An arginine on a helix of this Enterobacterales phage tail protein sat in the middle of the binding site, where two glutamates and a tyrosine from the starting nanobody met it. All structures and outcomes here were computed, and none was measured in the lab.

Target sequence: MTEKYNLKALKAALLKSDEHVIEVPMFGTKTFIRRLKAAELQANEDGMKGAIESGDMNEAARLNVELLLSCFTTPDGNRIPAASLPTVDELLAAHDNPTLVEAISTVKRHAVGTLEDAEKN

Starting nanobody: EVQLVESGGGLVQPGGSLTLSCAASGSFFELTPFAWYRQAPGKKRELVAEIFGTGRTNYMDSVKGRFTISRDNAKNSVYLQMNSLRAEDTAVYYCAAEDIFSINPGYNHWGQGTLVTVSS

A model of the two together, with the target as the first chain:
Amino acid sequence: MTEKYNLKALKAALLKSDEHVIEVPMFGTKTFIRRLKAAELQANEDGMKGAIESGDMNEAARLNVELLLSCFTTPDGNRIPAASLPTVDELLAAHDNPTLVEAISTVKRHAVGTLEDAEKN
Amino acid sequence: EVQLVESGGGLVQPGGSLTLSCAASGSFFELTPFAWYRQAPGKKRELVAEIFGTGRTNYMDSVKGRFTISRDNAKNSVYLQMNSLRAEDTAVYYCAAEDIFSINPGYNHWGQGTLVTVSS
């Protein structure tokens, strides 16, 4: 008796993903970041286009910091509760723009698979 | 938005030195990551060095210790100091800038390139 092709198991398998967690130095410490999903990148792109078209550079900065904060994980790839992370406003108050821009660039490069080897300590 | 013009390429002997310059225009120079890429005939374009707004740099392995990327925010300029040049460094060198507002990462703005030839 041949085993039936299980369509419910196929659907679950097609939705299963690896978080692709890497260790990256950011903000003077070791951080762990996951690879952002395509839907997350698209939502950020849509918001950024709207903010740039309206000239709202503060909103553009907030959207990128939101994206940045969403990518941090534990070393095992578990999401970090919001209460254990700074808020957008706290992060914007703590760092200069060049530092935040570099962190955002790193996260986006990992998301598309173009991030070069992580810096050795 | 960002416009990039390279200069300083030329013919140099092996073991020689050369400084490339990249004049950038547009807003947000001090936040913008910049890089030098090079492309030799018949080869893929490759990252040589990059510098972030923070001043942090990265180099490809074959140029570490020989090349230095720097930026001058007062002059809106990026430089590549190339020392101990070798024949394999012969290429067209491109200045590139990342659009900090794009969600597509990496370098989106490019100069027209400057040719460096290392030959005896």

Numbering runs sequentially along each chain, with no antibody scheme, which makes that arginine the target's R109. Every mutation was made in the nanobody and compared with the working design, meaning the best one up to that step.

## Step 1: G53L

G53L in CDR2 seemed to leave predicted affinity far lower. The glycine had only grazed the target's P98, and with leucine no reliable binding pose emerged. Leucine may have lacked room, or the loop may have needed a backbone shape that glycine adopts more easily. The start remained the working design.

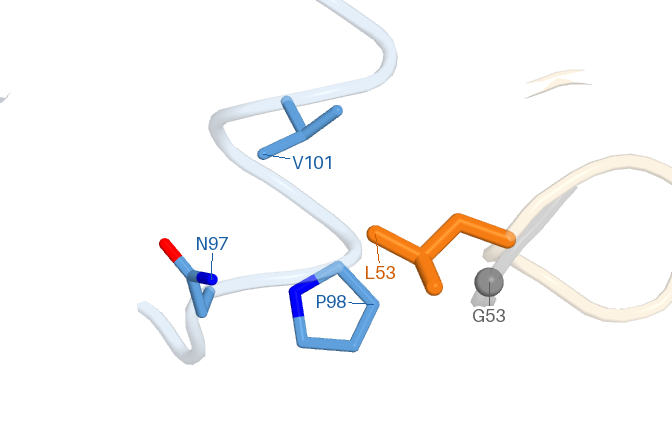
G53L near target N97, P98 and V101, with the old side chain gray, the new one orange and the target's residues blue. Here and below, any dashes link polar atoms that lie close in one sampled model; only those that persist from model to model count as bonds in the text.

## Step 2: I100V

In the model, the I100V variant looked like neither a better nor a worse binder than the working design. Both side chains rested against the target's V101, suggesting that this CDR3 position could spare a carbon. The binder's T54 lost contact with target T99, and I100 was retained.

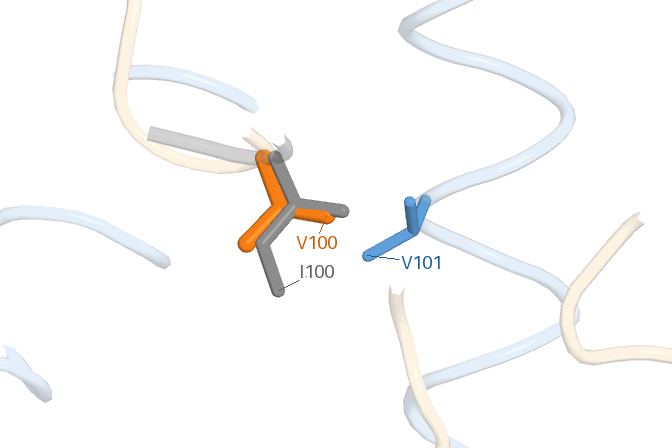
I100V beside the target's V101.

## Step 3: F52H

The likely effect of F52H was weaker predicted binding. Histidine still lay against the target's E102, as this CDR2 phenylalanine had, and the binder's F101 even gained target M48. Perhaps the smaller, more polar ring covered the surface less well. F52 stayed.

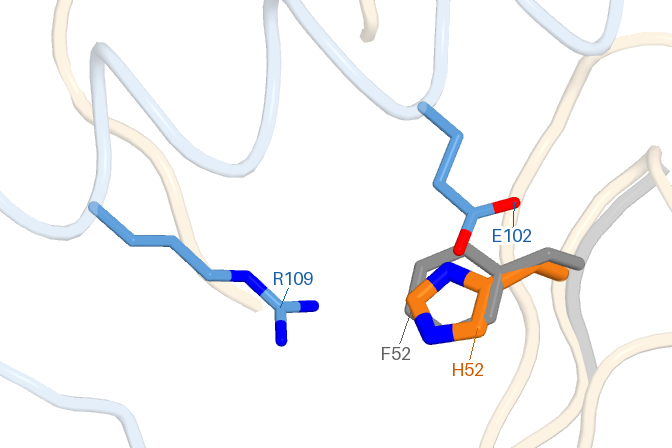
F52H with target E102 and R109.

## Step 4: E98Y

The binder with E98Y was predicted to underperform the working design. This CDR3 glutamate had made a hydrogen bond to the target's S105 and a salt bridge to R109, whereas tyrosine simply leaned on S105 and K108. The pose shifted, bringing binder P33 onto target V101 but separating binder F101, I103 and P105 from target I52, E45 and R109, respectively. Trading a charge pair for a bulky neutral ring probably explained the drop, and E98 was kept.

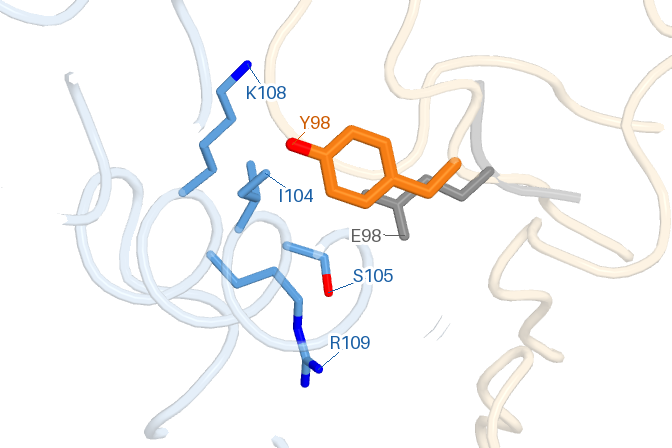
E98Y among target I104, S105, K108 and R109.

## Step 5: F52K

The binder bearing F52K fell far short of the working design in the predictions. Phenylalanine had covered the target's E102, but the lysine variant could not be placed with confidence. Although lysine can pair with glutamate, here it removed the ring and probably brought positive charge close to target R109. It was dropped.

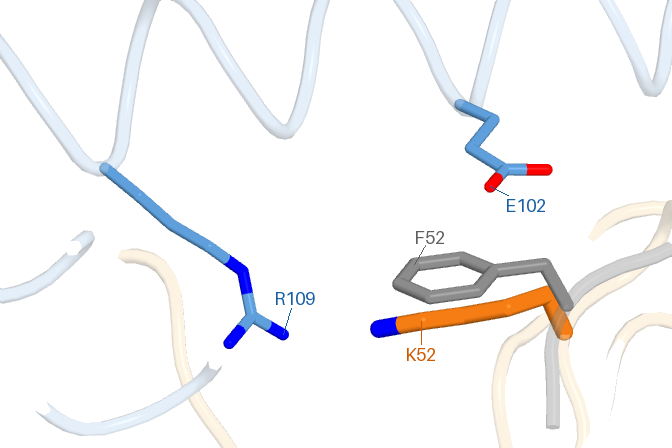
F52K near the target's E102 and R109.

## Step 6: I100L and P105W

Together, I100L and P105W appeared to leave computed affinity where it was. Leucine kept the contact with target V101 and added a backbone hydrogen bond to K108. Proline had touched target K108, R109 and V112, while tryptophan kept K108 and reached L41 and L67 instead. The pose moved, and binder L47 met target A118. Gains and losses may have cancelled, and neither mutation was carried forward.

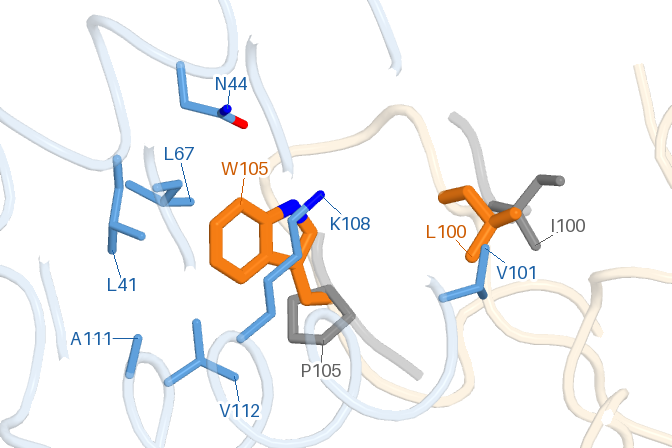
P105W and I100L with target L41, N44, L67, V101, K108, A111 and V112.

## Step 7: R56P

The R56P variant looked like a far worse binder in the model. This CDR2 arginine had lain along the target's E102 and formed a salt bridge with it, and the variant had no dependable pose. Proline removes the charge and restricts the backbone, either of which could have mattered. R56 stayed.

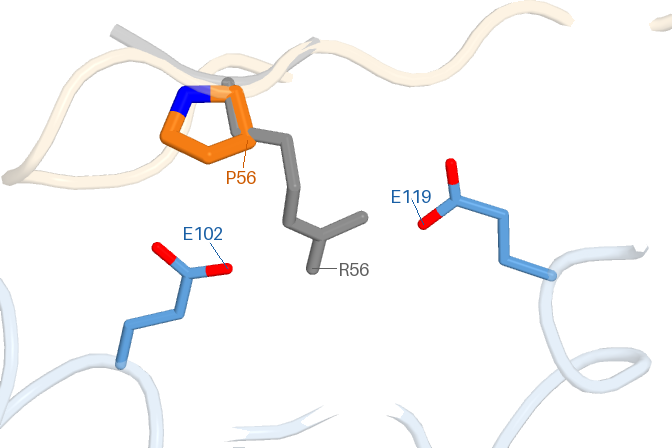
R56P laid onto the earlier design's pose, with target E102 and E119.

## Step 8: G106S

The expected effect of G106S was stronger binding. The contacts did not explain it, since this CDR3 glycine had only brushed the target's R109 and serine made no lasting contact. An influence on loop shape was possible. The G106S variant became the working design.

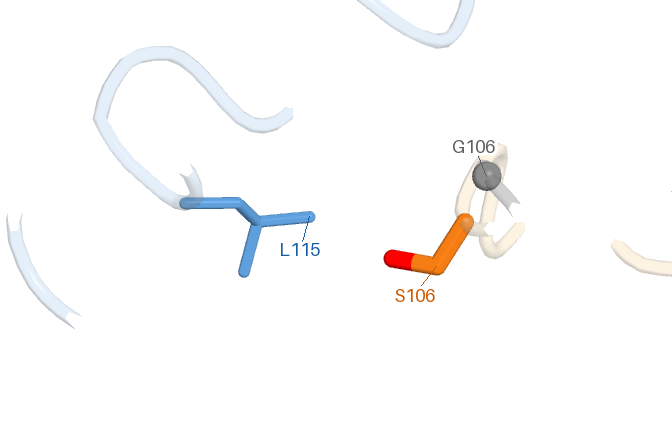
G106S with the target's L115.

## Step 9: F52L

The binder with F52L was predicted to trail the working design by a wide margin. Phenylalanine now rested on both E102 and R109 of the target, and leucine yielded no convincing pose. Hydrophobicity alone was apparently insufficient. A flat aromatic face suits an arginine neighbor, which might also explain why histidine had cost less. F52 was retained.

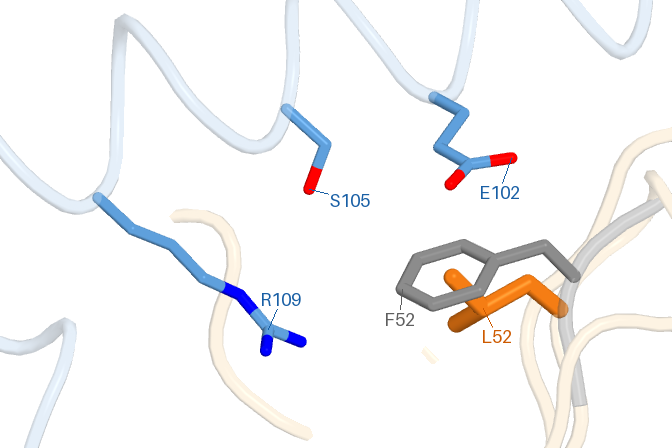
F52L beside target E102, S105 and R109.

## Step 10: F52K and S102K

The binder bearing F52K and S102K greatly underperformed the working design in the model. K52 touched target E102 but sat close to the like-charged R109. In CDR3, S102 had made a backbone hydrogen bond to target K108, whereas K102 only skimmed E45 and K108.

Binder E50 lost its salt bridge to R109, and binder R56 stopped packing against E102. Binder I103 and N104 gained target Q42 and V112, respectively, while binder P105 swapped V112 for S105. Repulsion was a plausible cause, and F52K alone had already fared badly, so the share due to S102K was unclear. Both were discarded.

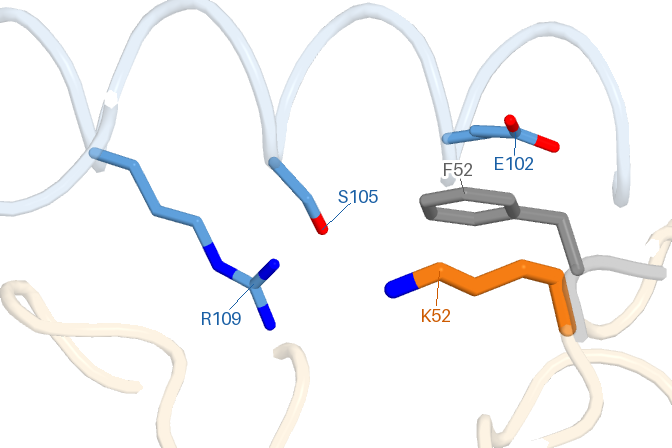
F52K with target E102, S105 and R109.

## Step 11: E30L

E30L in CDR1 seemed to leave modelled affinity much lower. The glutamate had made only glancing contact with the target's P98, yet the leucine variant found no trustworthy pose. The contacts offered no reason for so large an effect, and E30 stayed.

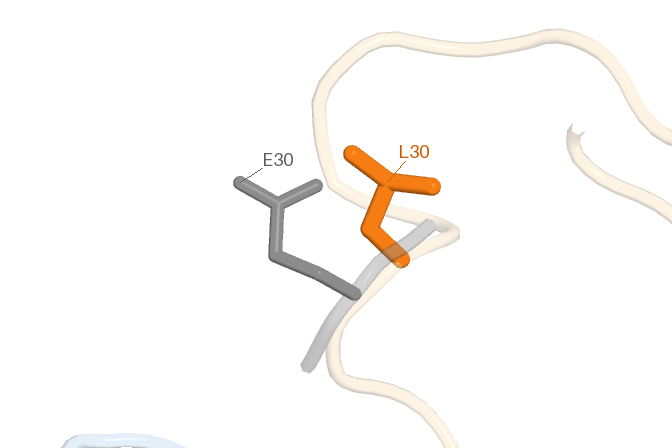
E30L, with no target residue close enough to be drawn.

## Step 12: P105G

The P105G variant looked like a better binder than the working design in the predictions. Proline had sat against target K108, R109 and V112, while glycine hardly reached V112, so direct packing did not account for the gain. Removing proline's backbone constraint may have let the rest of CDR3 settle more favorably. P105G joined G106S in the working design.

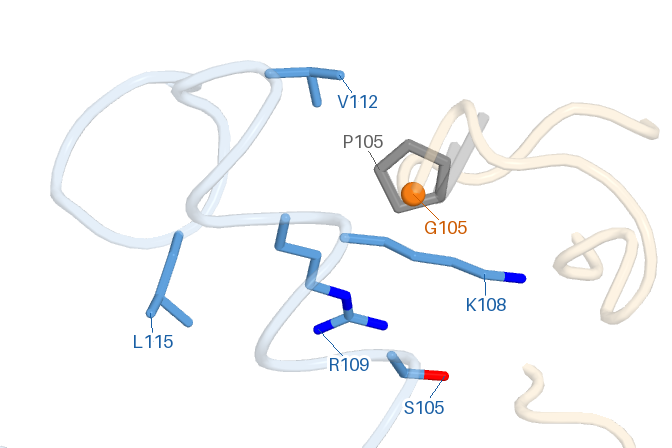
P105G with target S105, K108, R109, V112 and L115.

## Step 13: I103V and S106G

The computed effect of I103V with S106G was stronger binding. Isoleucine had been touching target L41 and K108, whereas the shorter valine nestled against L41, N44 and E45. S106 had by now acquired a hydrogen bond to target T114, and the restored glycine only grazed T114 and R109. However, the backbone of binder G105 took up a hydrogen bond to T114, and binder Y107 gained packing against R109.

The loop seemed to fit better as a whole, though neither mutation could be credited alone. Both were carried forward, undoing step 8.

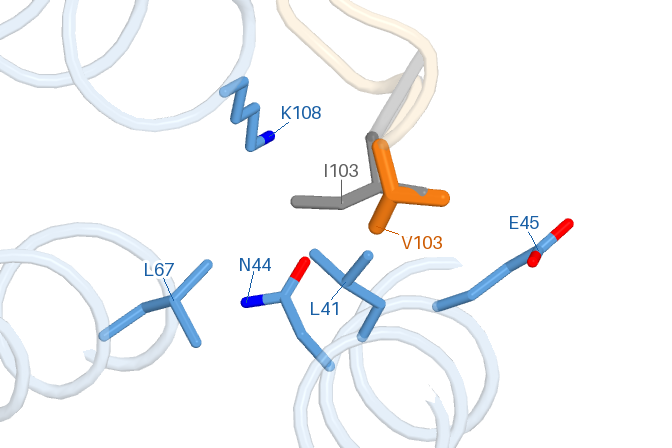
I103V among target L41, N44, E45, L67 and K108.

## Step 14: N104V and Y107D

The binder with N104V and Y107D was expected to bind less well than the working design. Position 104 scarcely touched target V112 with either side chain. Tyrosine had both lain against R109 and hydrogen bonded to it, while aspartate held no stable contact despite its complementary charge. Binder F28 also lost target M57, and binder V103 lost N44. Losing the ring seemed the likelier cause, but it was not tested separately. Neither mutation was kept.

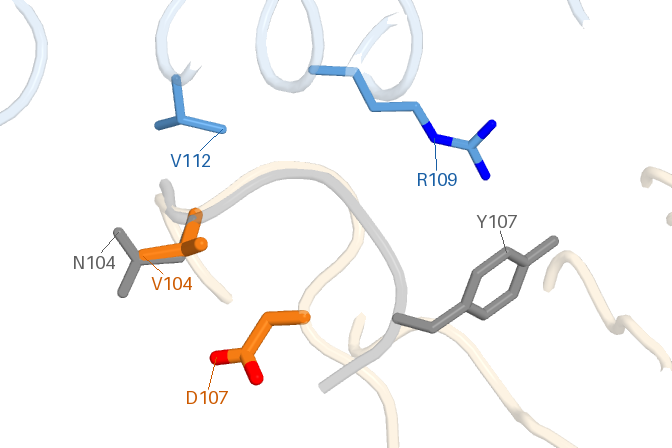
N104V and Y107D near target R109 and V112.

## Step 15: F52D and E98Q

The binder bearing F52D and E98Q was predicted to perform far worse than the working design. F52 had covered target E102 and R109, E98 had bonded to S105 and R109, and no credible pose remained. Aspartate presumably put negative charge beside E102, while glutamine could not form the salt bridge. Their effects could not be separated, and both were dropped.

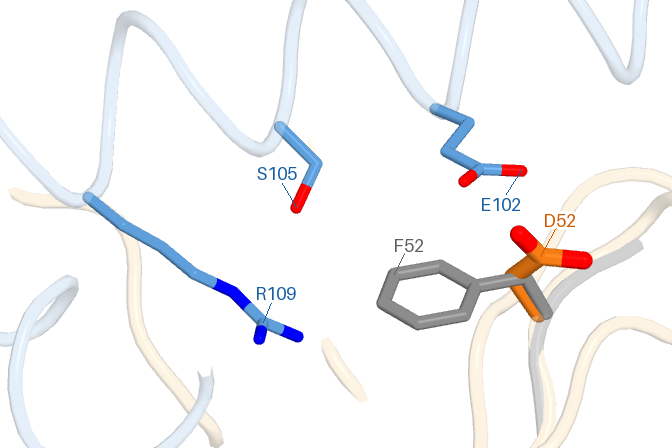
F52D laid onto the earlier design's pose, with target E102, S105 and R109.

## What the predictions favored

The best design overall came from step 13. It differed from the start only by I103V and P105G, and was predicted to bind far better, with a confidently modelled interface.

Final nanobody: EVQLVESGGGLVQPGGSLTLSCAASGSFFELTPFAWYRQAPGKKRELVAEIFGTGRTNYMDSVKGRFTISRDNAKNSVYLQMNSLRAEDTAVYYCAAEDIFSVNGGYNHWGQGTLVTVSS

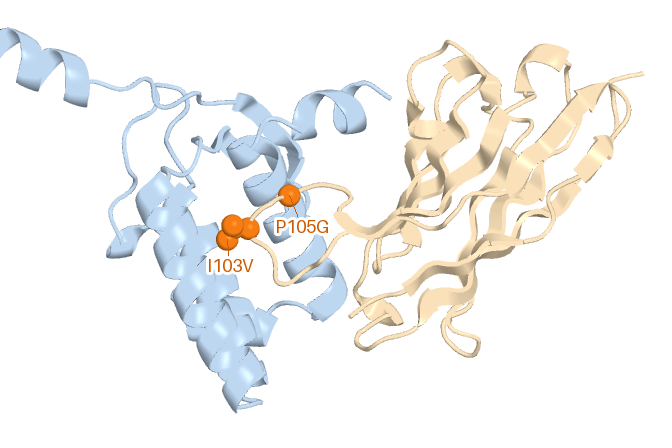
The whole final complex, with the target pale blue, the binder pale orange and the side chains that differ from the start as orange spheres.

The predictions favored surrounding the target's R109 with acids at binder positions 50 and 98 and aromatic rings at 52 and 107. The nearby target E102 was met by a hydrogen bond from T54 and a salt bridge from R56. Nonpolar binder side chains supplied much of the rest: F28 on target M57, L31 on N97, P98 and V101, I100 on V101, and F101 on M48 and I52. Position 100 tolerated valine, and CDR3 did best with a compact V103 and glycine at 105, alongside backbone hydrogen bonds to target K108 and T114.

The predictions argued against replacing F52, especially with a charged or aliphatic residue, and against leucine at 30 or 53, proline at 56, and variants that gave up the charge of E98 or the ring of Y107.